Mutating a nanobody against a Veillonellaceae DUF739 protein

The starting design is a 124-residue nanobody directed at a DUF739 domain-containing protein from Veillonellaceae. All structures and binding effects here are computed rather than measured, and they may be mistaken.

Target sequence: MPFTFDYRLLHCFIAKHFQSQAQFAQFLGISPQELKDRLDNEVPFTQREIDLTVCYATNKILTADQIVKLFFTHAVKKVDE

Starting nanobody, numbered sequentially along the chain: QVQLQESGGGLVQTGGSLRLSCKASGRTSSIKEMAWSRQAPGKQREFVASILKIGDKTYYSGSVKGRFTVSRDNAKETVYLQMNDLKPEDSAVYYCAALVVEKRGGRYNPNYYWGRGTQVTVSS

In silico complex, binder last:
Amino acid sequence: MPFTFDYRLLHCFIAKHFQSQAQFAQFLGISPQELKDRLDNEVPFTQREIDLTVCYATNKILTADQIVKLFFTHAVKKVDE
Amino acid sequence: QVQLQESGGGLVQTGGSLRLSCKASGRTSSIKEMAWSRQAPGKQREFVASILKIGDKTYYSGSVKGRFTVSRDNAKETVYLQMNDLKPEDSAVYYCAALVVEKRGGRYNPNYYWGRGTQVTVSS
């Protein structure tokens, strides 16, 4: 069953700490289009990309709760709806 | 402020091995990740492997996983890429890169610094 992720909080995080998607893409070492594909659920974030964000996006290591909120919030699409 | 010098490239036969080295100099304390990327003629540069400075965690692209090993020597400020079981499709210019993240005055400014590259040619 294909789950997609809700990246609303990640979008807010990018705006707050990087000011643009282009700057976040540079931080991850990927192109803006590659980042767009991740944010659109076309291609998953790699473990490296998640780990870089956890360790180096801010001046402290993100908590497990923050990681889940940023990268692993399931989009709510119930099959029984 | 960060300079990267690759070495160890060359010509090798299919199935052979090479070890690339990348020495970092300058303001190396701000380096958070050392990475290898490669670019073959007519293709986009692609990620190959990297190692985080903290914890020595490593990452590999799917095309090289199991054949290449990245490692680091802190005393020499050097990262290595051991390339085994080389294939003609591994032929490329290999670039060392470093992720530098500075936080002067609370400002984050992430950038990759790139070396000049070293040619790896795998003959059939």

The nanobody sits against the target's helices and adjoining loops. Its Glu33 in CDR1 and Lys57 in CDR2 form salt bridges with target Arg48 and Asp51, respectively, with Tyr59 and framework Phe47 alongside. In CDR3, Tyr108 lies on the target loop from Ala57 to Asn59, Pro110 rests against target Phe18 and Phe27, and Tyr112 reaches target Gly29. This design serves as the current lead until another surpasses it.

The first design carries S50L in CDR2, where the serine only grazes target Arg48. Following S50L, the nanobody is predicted to bind far more weakly. The variant has no reliable placement on the target, so its contacts cannot be read. A leucine may be too bulky so close to the arginine, and Ser50 stays.

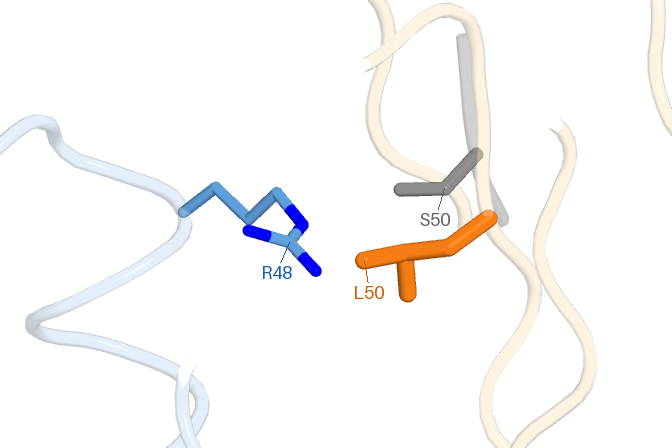
S50L beside target Arg48, with the old side chain in gray, the new one in orange and target residues in blue. Dashes in these pictures mark polar contacts in a single prediction; the discussion ignores those that don't recur across predictions.

L99I alters a CDR3 leucine that lightly touches target Phe27 and Leu52. Incorporating it is expected to reduce affinity sharply. Again the binding arrangement is uncertain. Isoleucine is as large and hydrophobic as leucine but branches nearer the backbone, which suggests that shape matters here. The mutation is dropped.

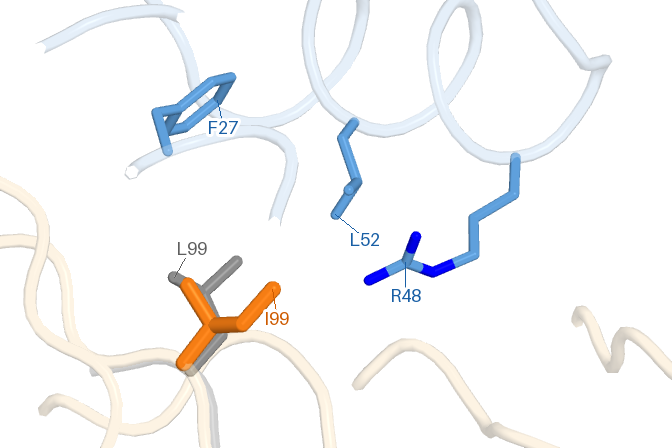
L99I with target Phe27, Arg48 and Leu52.

Y112W replaces a CDR3 tyrosine that lies against target Gly29 and hydrogen-bonds to target Arg48. Following this mutation, the modelled complex is more stable. The tryptophan gives up the Arg48 bond, but it keeps Gly29, leans on target Gln26 and hydrogen-bonds to that residue's backbone. Elsewhere, nanobody Arg107 and Tyr108 gain contact with target His17, and the Leu52 side chains of the two proteins meet. The broad indole probably suits the backbone left exposed around a glycine, and its NH can donate to a carbonyl. This design becomes the current lead.

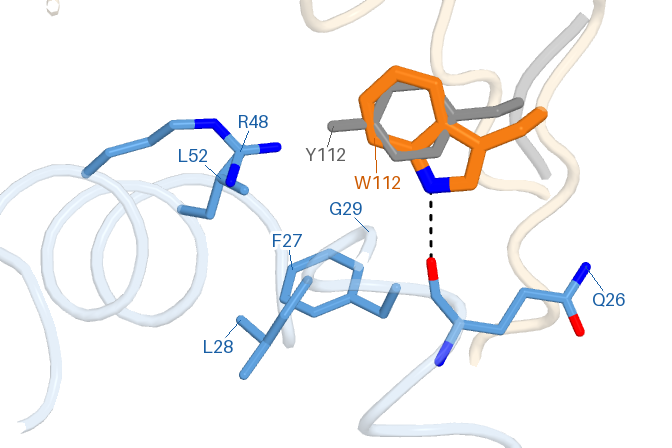
Y112W with target Gln26, Phe27, Gly29 and Arg48.

L99Y puts an aromatic ring in place of the leucine, which in the current lead rests on target Phe27. The predicted consequence is greatly weakened binding. The tyrosine hydrogen-bonds to the backbone of target Phe27 and Gly29 and touches target Leu52. However, nanobody Glu33 and Leu52 lose their hold on that same target leucine, and nanobody Ile54 leaves target Cys55. The ring seems to make its own contacts at its neighbors' expense. As with isoleucine, a poorer fit is the likely cause, and Leu99 is retained.

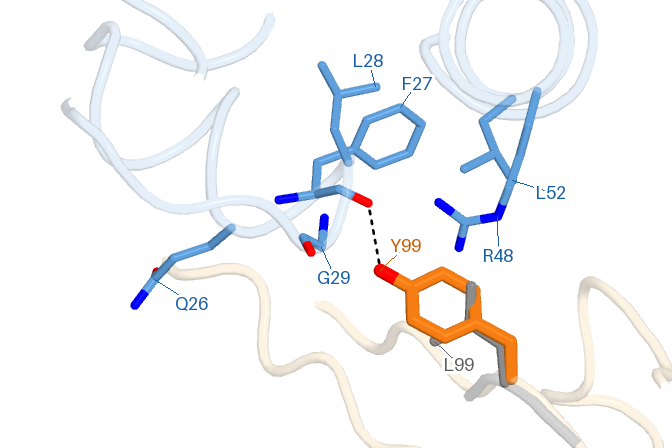
L99Y with target Phe27, Gly29 and Leu52, the old nanobody laid onto the new pose.

Y59R changes a CDR2 tyrosine that spans target Gln47, Arg48 and Asp51 and hydrogen-bonds to the aspartate. This variant is predicted to bind the target much worse, and it settles into no convincing position. An arginine could in principle pair with Asp51, but it would also bring positive charge close to Arg48 and remove a flat ring from the helix surface. The current lead keeps its tyrosine.

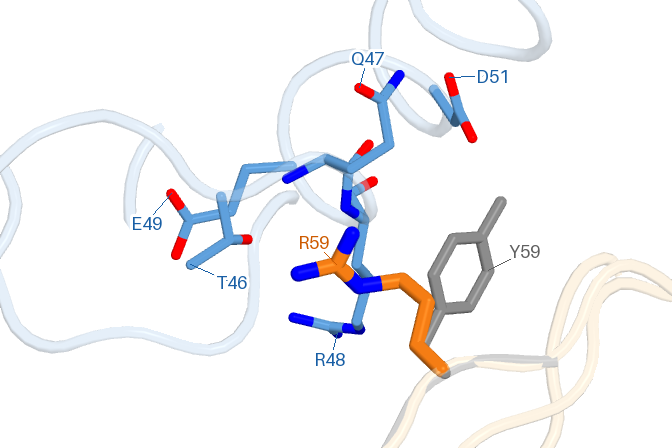
Y59R with target Gln47, Arg48 and Asp51, the variant laid onto the earlier design's pose.

P110L replaces a CDR3 proline that nestles among target Phe18, Gln23, Gln26 and Phe27, its backbone hydrogen-bonded to Gln26. Computed binding deteriorates steeply relative to the current lead. The leucine touches only Gln26 and Phe27, and the hydrogen bond is gone. Nanobody Arg107 and Tyr108 also lose their contacts with target His17, despite small gains elsewhere. The larger side chain probably pushes this part of CDR3 out of place, and the mutation is discarded.

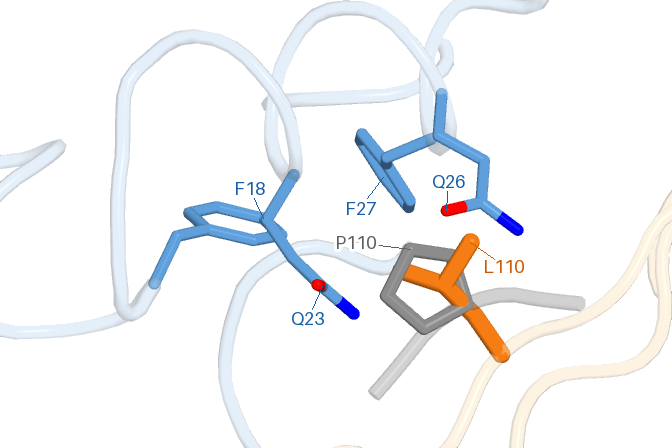
P110L with target Phe18, Gln23, Gln26 and Phe27.

R107F changes a CDR3 arginine that lies along target His17, Phe18 and Gln19 and hydrogen-bonds to the backbone of target Lys16. Following R107F, the nanobody is predicted to bind more strongly. The phenylalanine covers all of these residues without the hydrogen bond. Nanobody Tyr108 now leans on target His17 and Phe18 while releasing Asn59, and nanobody Lys57 pairs with target Asp51. A neutral ring plausibly suits this partly aromatic helix end better than a flexible positive group near Lys16. The current lead is now Y112W/R107F.

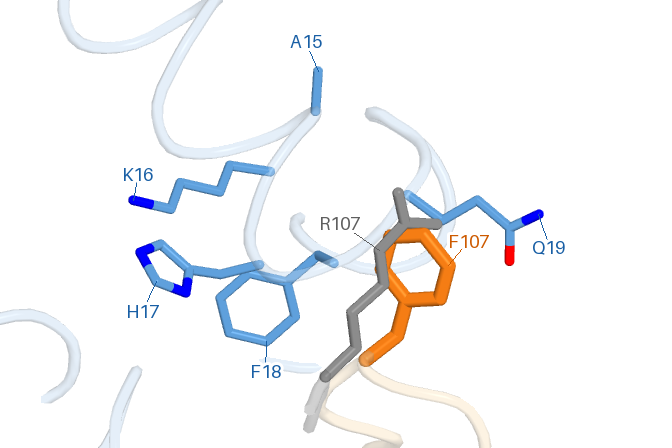
R107F with target Lys16, His17, Phe18 and Gln19.

R104I affects a CDR3 arginine with no lasting contact to the target. Incorporating it is expected to leave affinity about the same. The isoleucine finds no partner either, so the position probably faces solvent, where added hydrophobicity has nothing to bury. Arg104 remains.

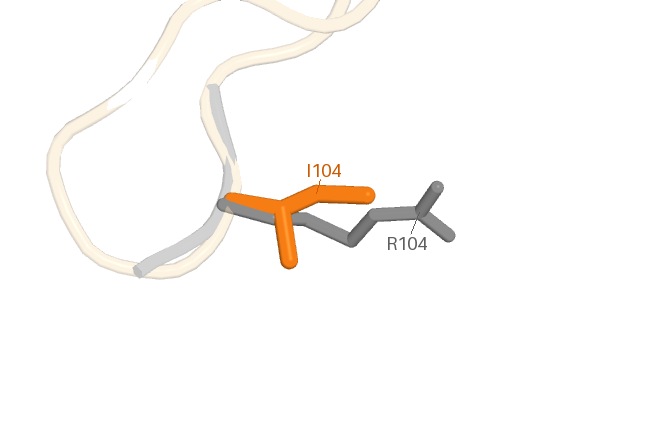
R104I, with no target residue close enough to be drawn.

F107Y adds a hydroxyl to the ring that covers target Lys16 through Gln19. Following this mutation, the modelled complex is about equally stable. Tyrosine touches the same residues and forms no new hydrogen bond, which suggests that the ring does the work. The current lead keeps phenylalanine.

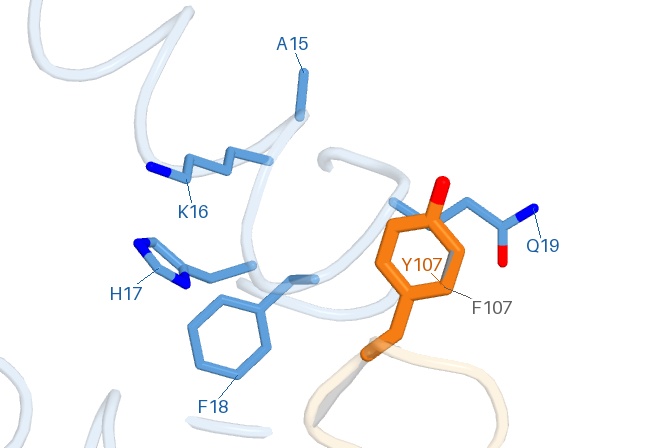
F107Y with target Lys16, His17, Phe18 and Gln19.

P110L is next made on the Y112W/R107F background, where the proline still meets target Phe18, Gln23, Gln26 and Phe27. The predicted consequence is severely weakened binding. This time the variant cannot be placed with any certainty. Leucine appears too large for the site with either residue at nanobody position 107, and the proline stays.

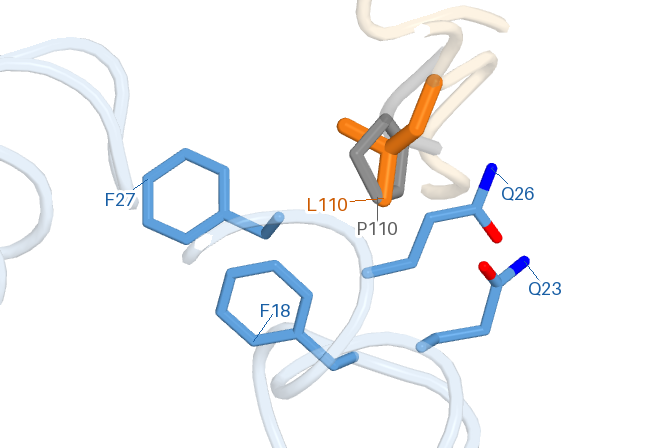
P110L on the Y112W/R107F background, with target Phe18, Gln23, Gln26 and Phe27.

K57H replaces the CDR2 lysine that forms a salt bridge with target Asp51. This variant is predicted to bind about as well as the current lead. The shorter, mostly neutral histidine makes no persistent contact, so the bridge seems to contribute little, as is common for charge pairs exposed to water. The mutation is not carried forward.

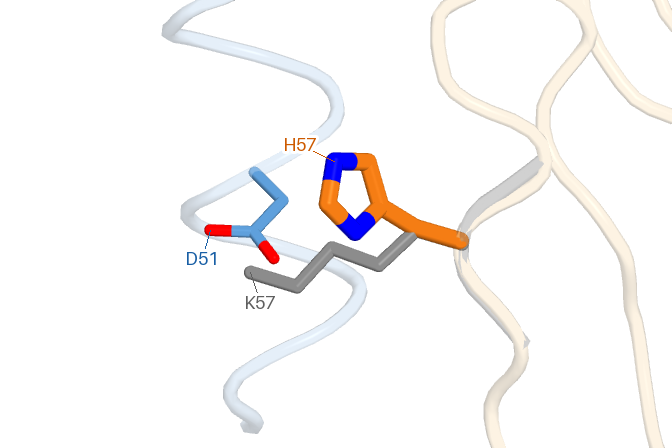
K57H with target Asp51.

Y108T shrinks a CDR3 tyrosine that touches target His17, Phe18, Ala57 and Thr58. Its side chain hydrogen-bonds to the backbone of target Asn59, and its main chain to that of His17. Computed binding improves over the current lead. Threonine preserves the main-chain bond and the Phe18 contact, and its hydroxyl bonds to the backbone of target Ala57. Nanobody Asn109 and Pro110 let go of target Gln23. Although contacts are lost, a short polar side chain may fit more easily between the helix end and the loop. The current lead becomes Y112W/R107F/Y108T.

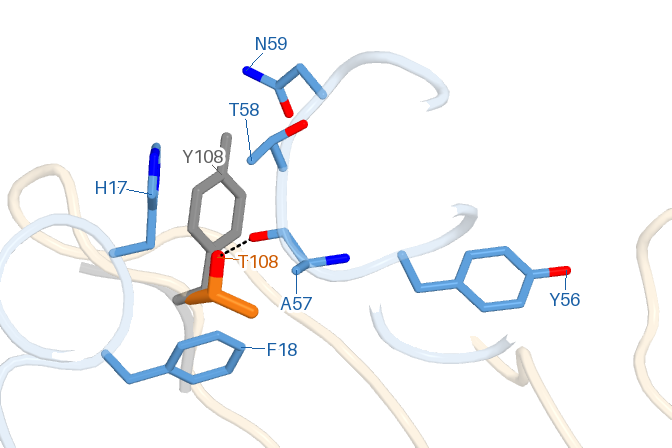
Y108T with target His17, Phe18, Ala57, Thr58 and Asn59.

V101L lengthens a CDR3 valine that rests on target Phe27. Following V101L, the nanobody is predicted to bind about as strongly as before. The leucine also reaches target Tyr56, as does a new hydrogen bond from the backbone of nanobody Lys32. Nanobody Pro110 regains target Gln23 but loses its bond to Gln26. These changes may cancel, and valine is kept.

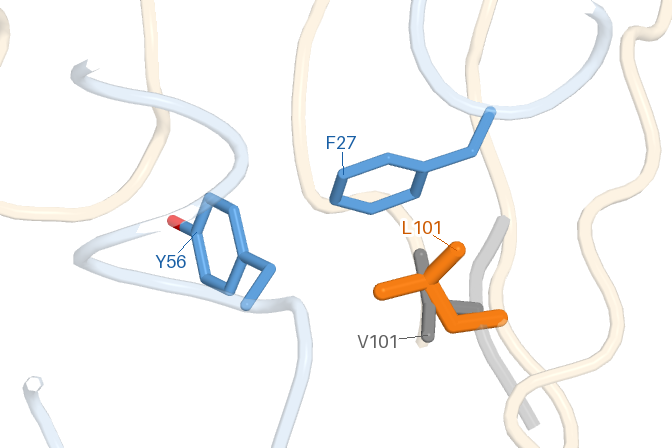
V101L with target Phe27 and Tyr56.

K103L replaces a CDR3 lysine that lies against target Thr58. Incorporating it is not expected to alter affinity appreciably. The leucine touches target Asn59 instead, and this polar loop probably offers a hydrophobic side chain little advantage. The current lead is unchanged.

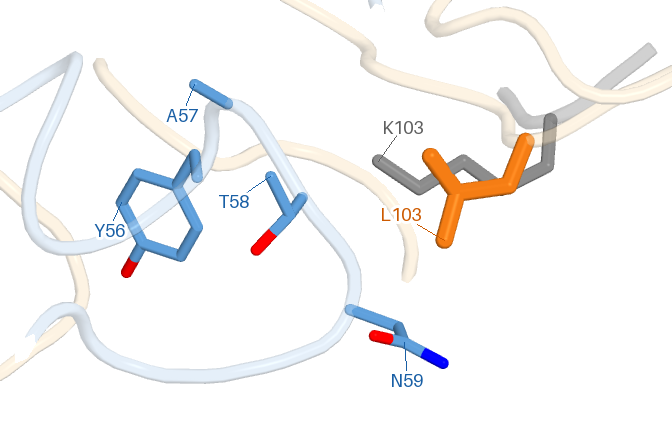
K103L with the target stretch from Tyr56 to Asn59.

P110S puts a small polar residue in place of the proline, which now contacts target Gln26 and Phe27 and keeps its backbone bond to Gln26. Following this mutation, the modelled complex is roughly as stable as before. Serine preserves that bond and the Phe27 contact, and it adds a hydrogen bond to the Phe27 backbone. Nanobody Trp112 no longer leans on target Gln26, while nanobody Leu52 and Leu99 gain contacts with target Tyr56 and Leu52, respectively. Set beside the leucine results, this suggests that small size matters more than proline's rigidity. With no clear gain, Pro110 stays.

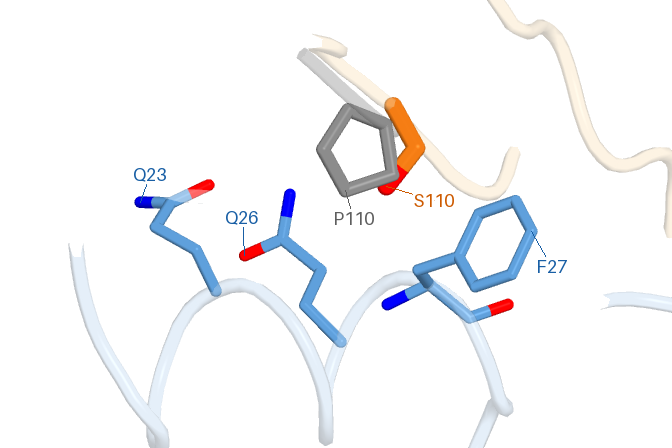
P110S with target Gln23, Gln26 and Phe27.

N111T changes a CDR3 asparagine that only brushes target Gln26. The predicted consequence is essentially preserved binding. Threonine makes the same marginal contact, so the side chain probably matters little, and the mutation is not adopted.

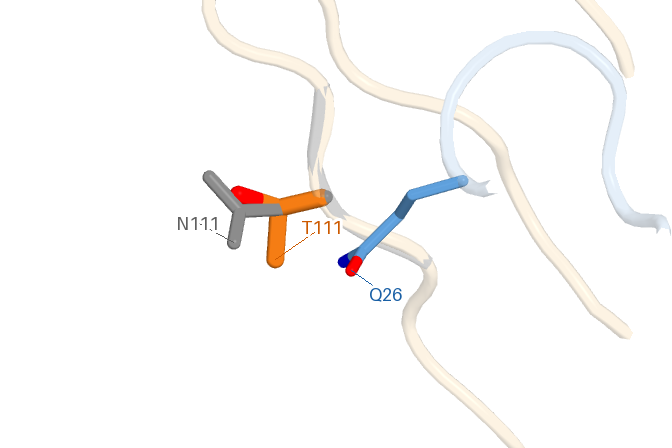
N111T with target Gln26.

The best design overall is Y112W/R107F/Y108T, with all its mutations in CDR3. It is predicted to bind far better than the starting nanobody, and its interface is modelled with confidence.

Final sequence: QVQLQESGGGLVQTGGSLRLSCKASGRTSSIKEMAWSRQAPGKQREFVASILKIGDKTYYSGSVKGRFTVSRDNAKETVYLQMNDLKPEDSAVYYCAALVVEKRGGFTNPNWYWGRGTQVTVSS

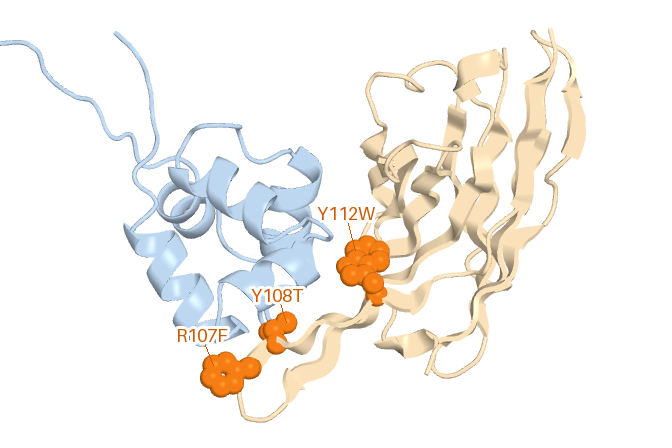
The final complex, with the target in pale blue, the nanobody in pale orange and the side chains that differ from the start as orange spheres.

The predictions favor a binder whose CDR3 matches the target's shape and hydrogen-bonds to its backbone. They prefer an aromatic ring at nanobody position 107 over target Lys16 to Gln19, a threonine at 108 between target His17 and Ala57, and a tryptophan at 112 against target Gln26 and Gly29. Around target Phe27, they favor leucine at 99, valine or leucine at 101, and a small residue such as proline or serine at 110. Near target Arg48 and Asp51, they favor keeping nanobody Tyr59 and the small Ser50. The salt bridge from nanobody Glu33 to Arg48 is still present in the final model, although no mutation tests its worth.

The changes to avoid, by these predictions, are leucine at nanobody position 50 or 110, isoleucine or tyrosine at 99, and arginine at 59. Positions 57, 103, 104 and 111 tolerate the substitutions tried but gain nothing from them. On this target, the fit of a side chain appears to count for more than how many contacts it makes.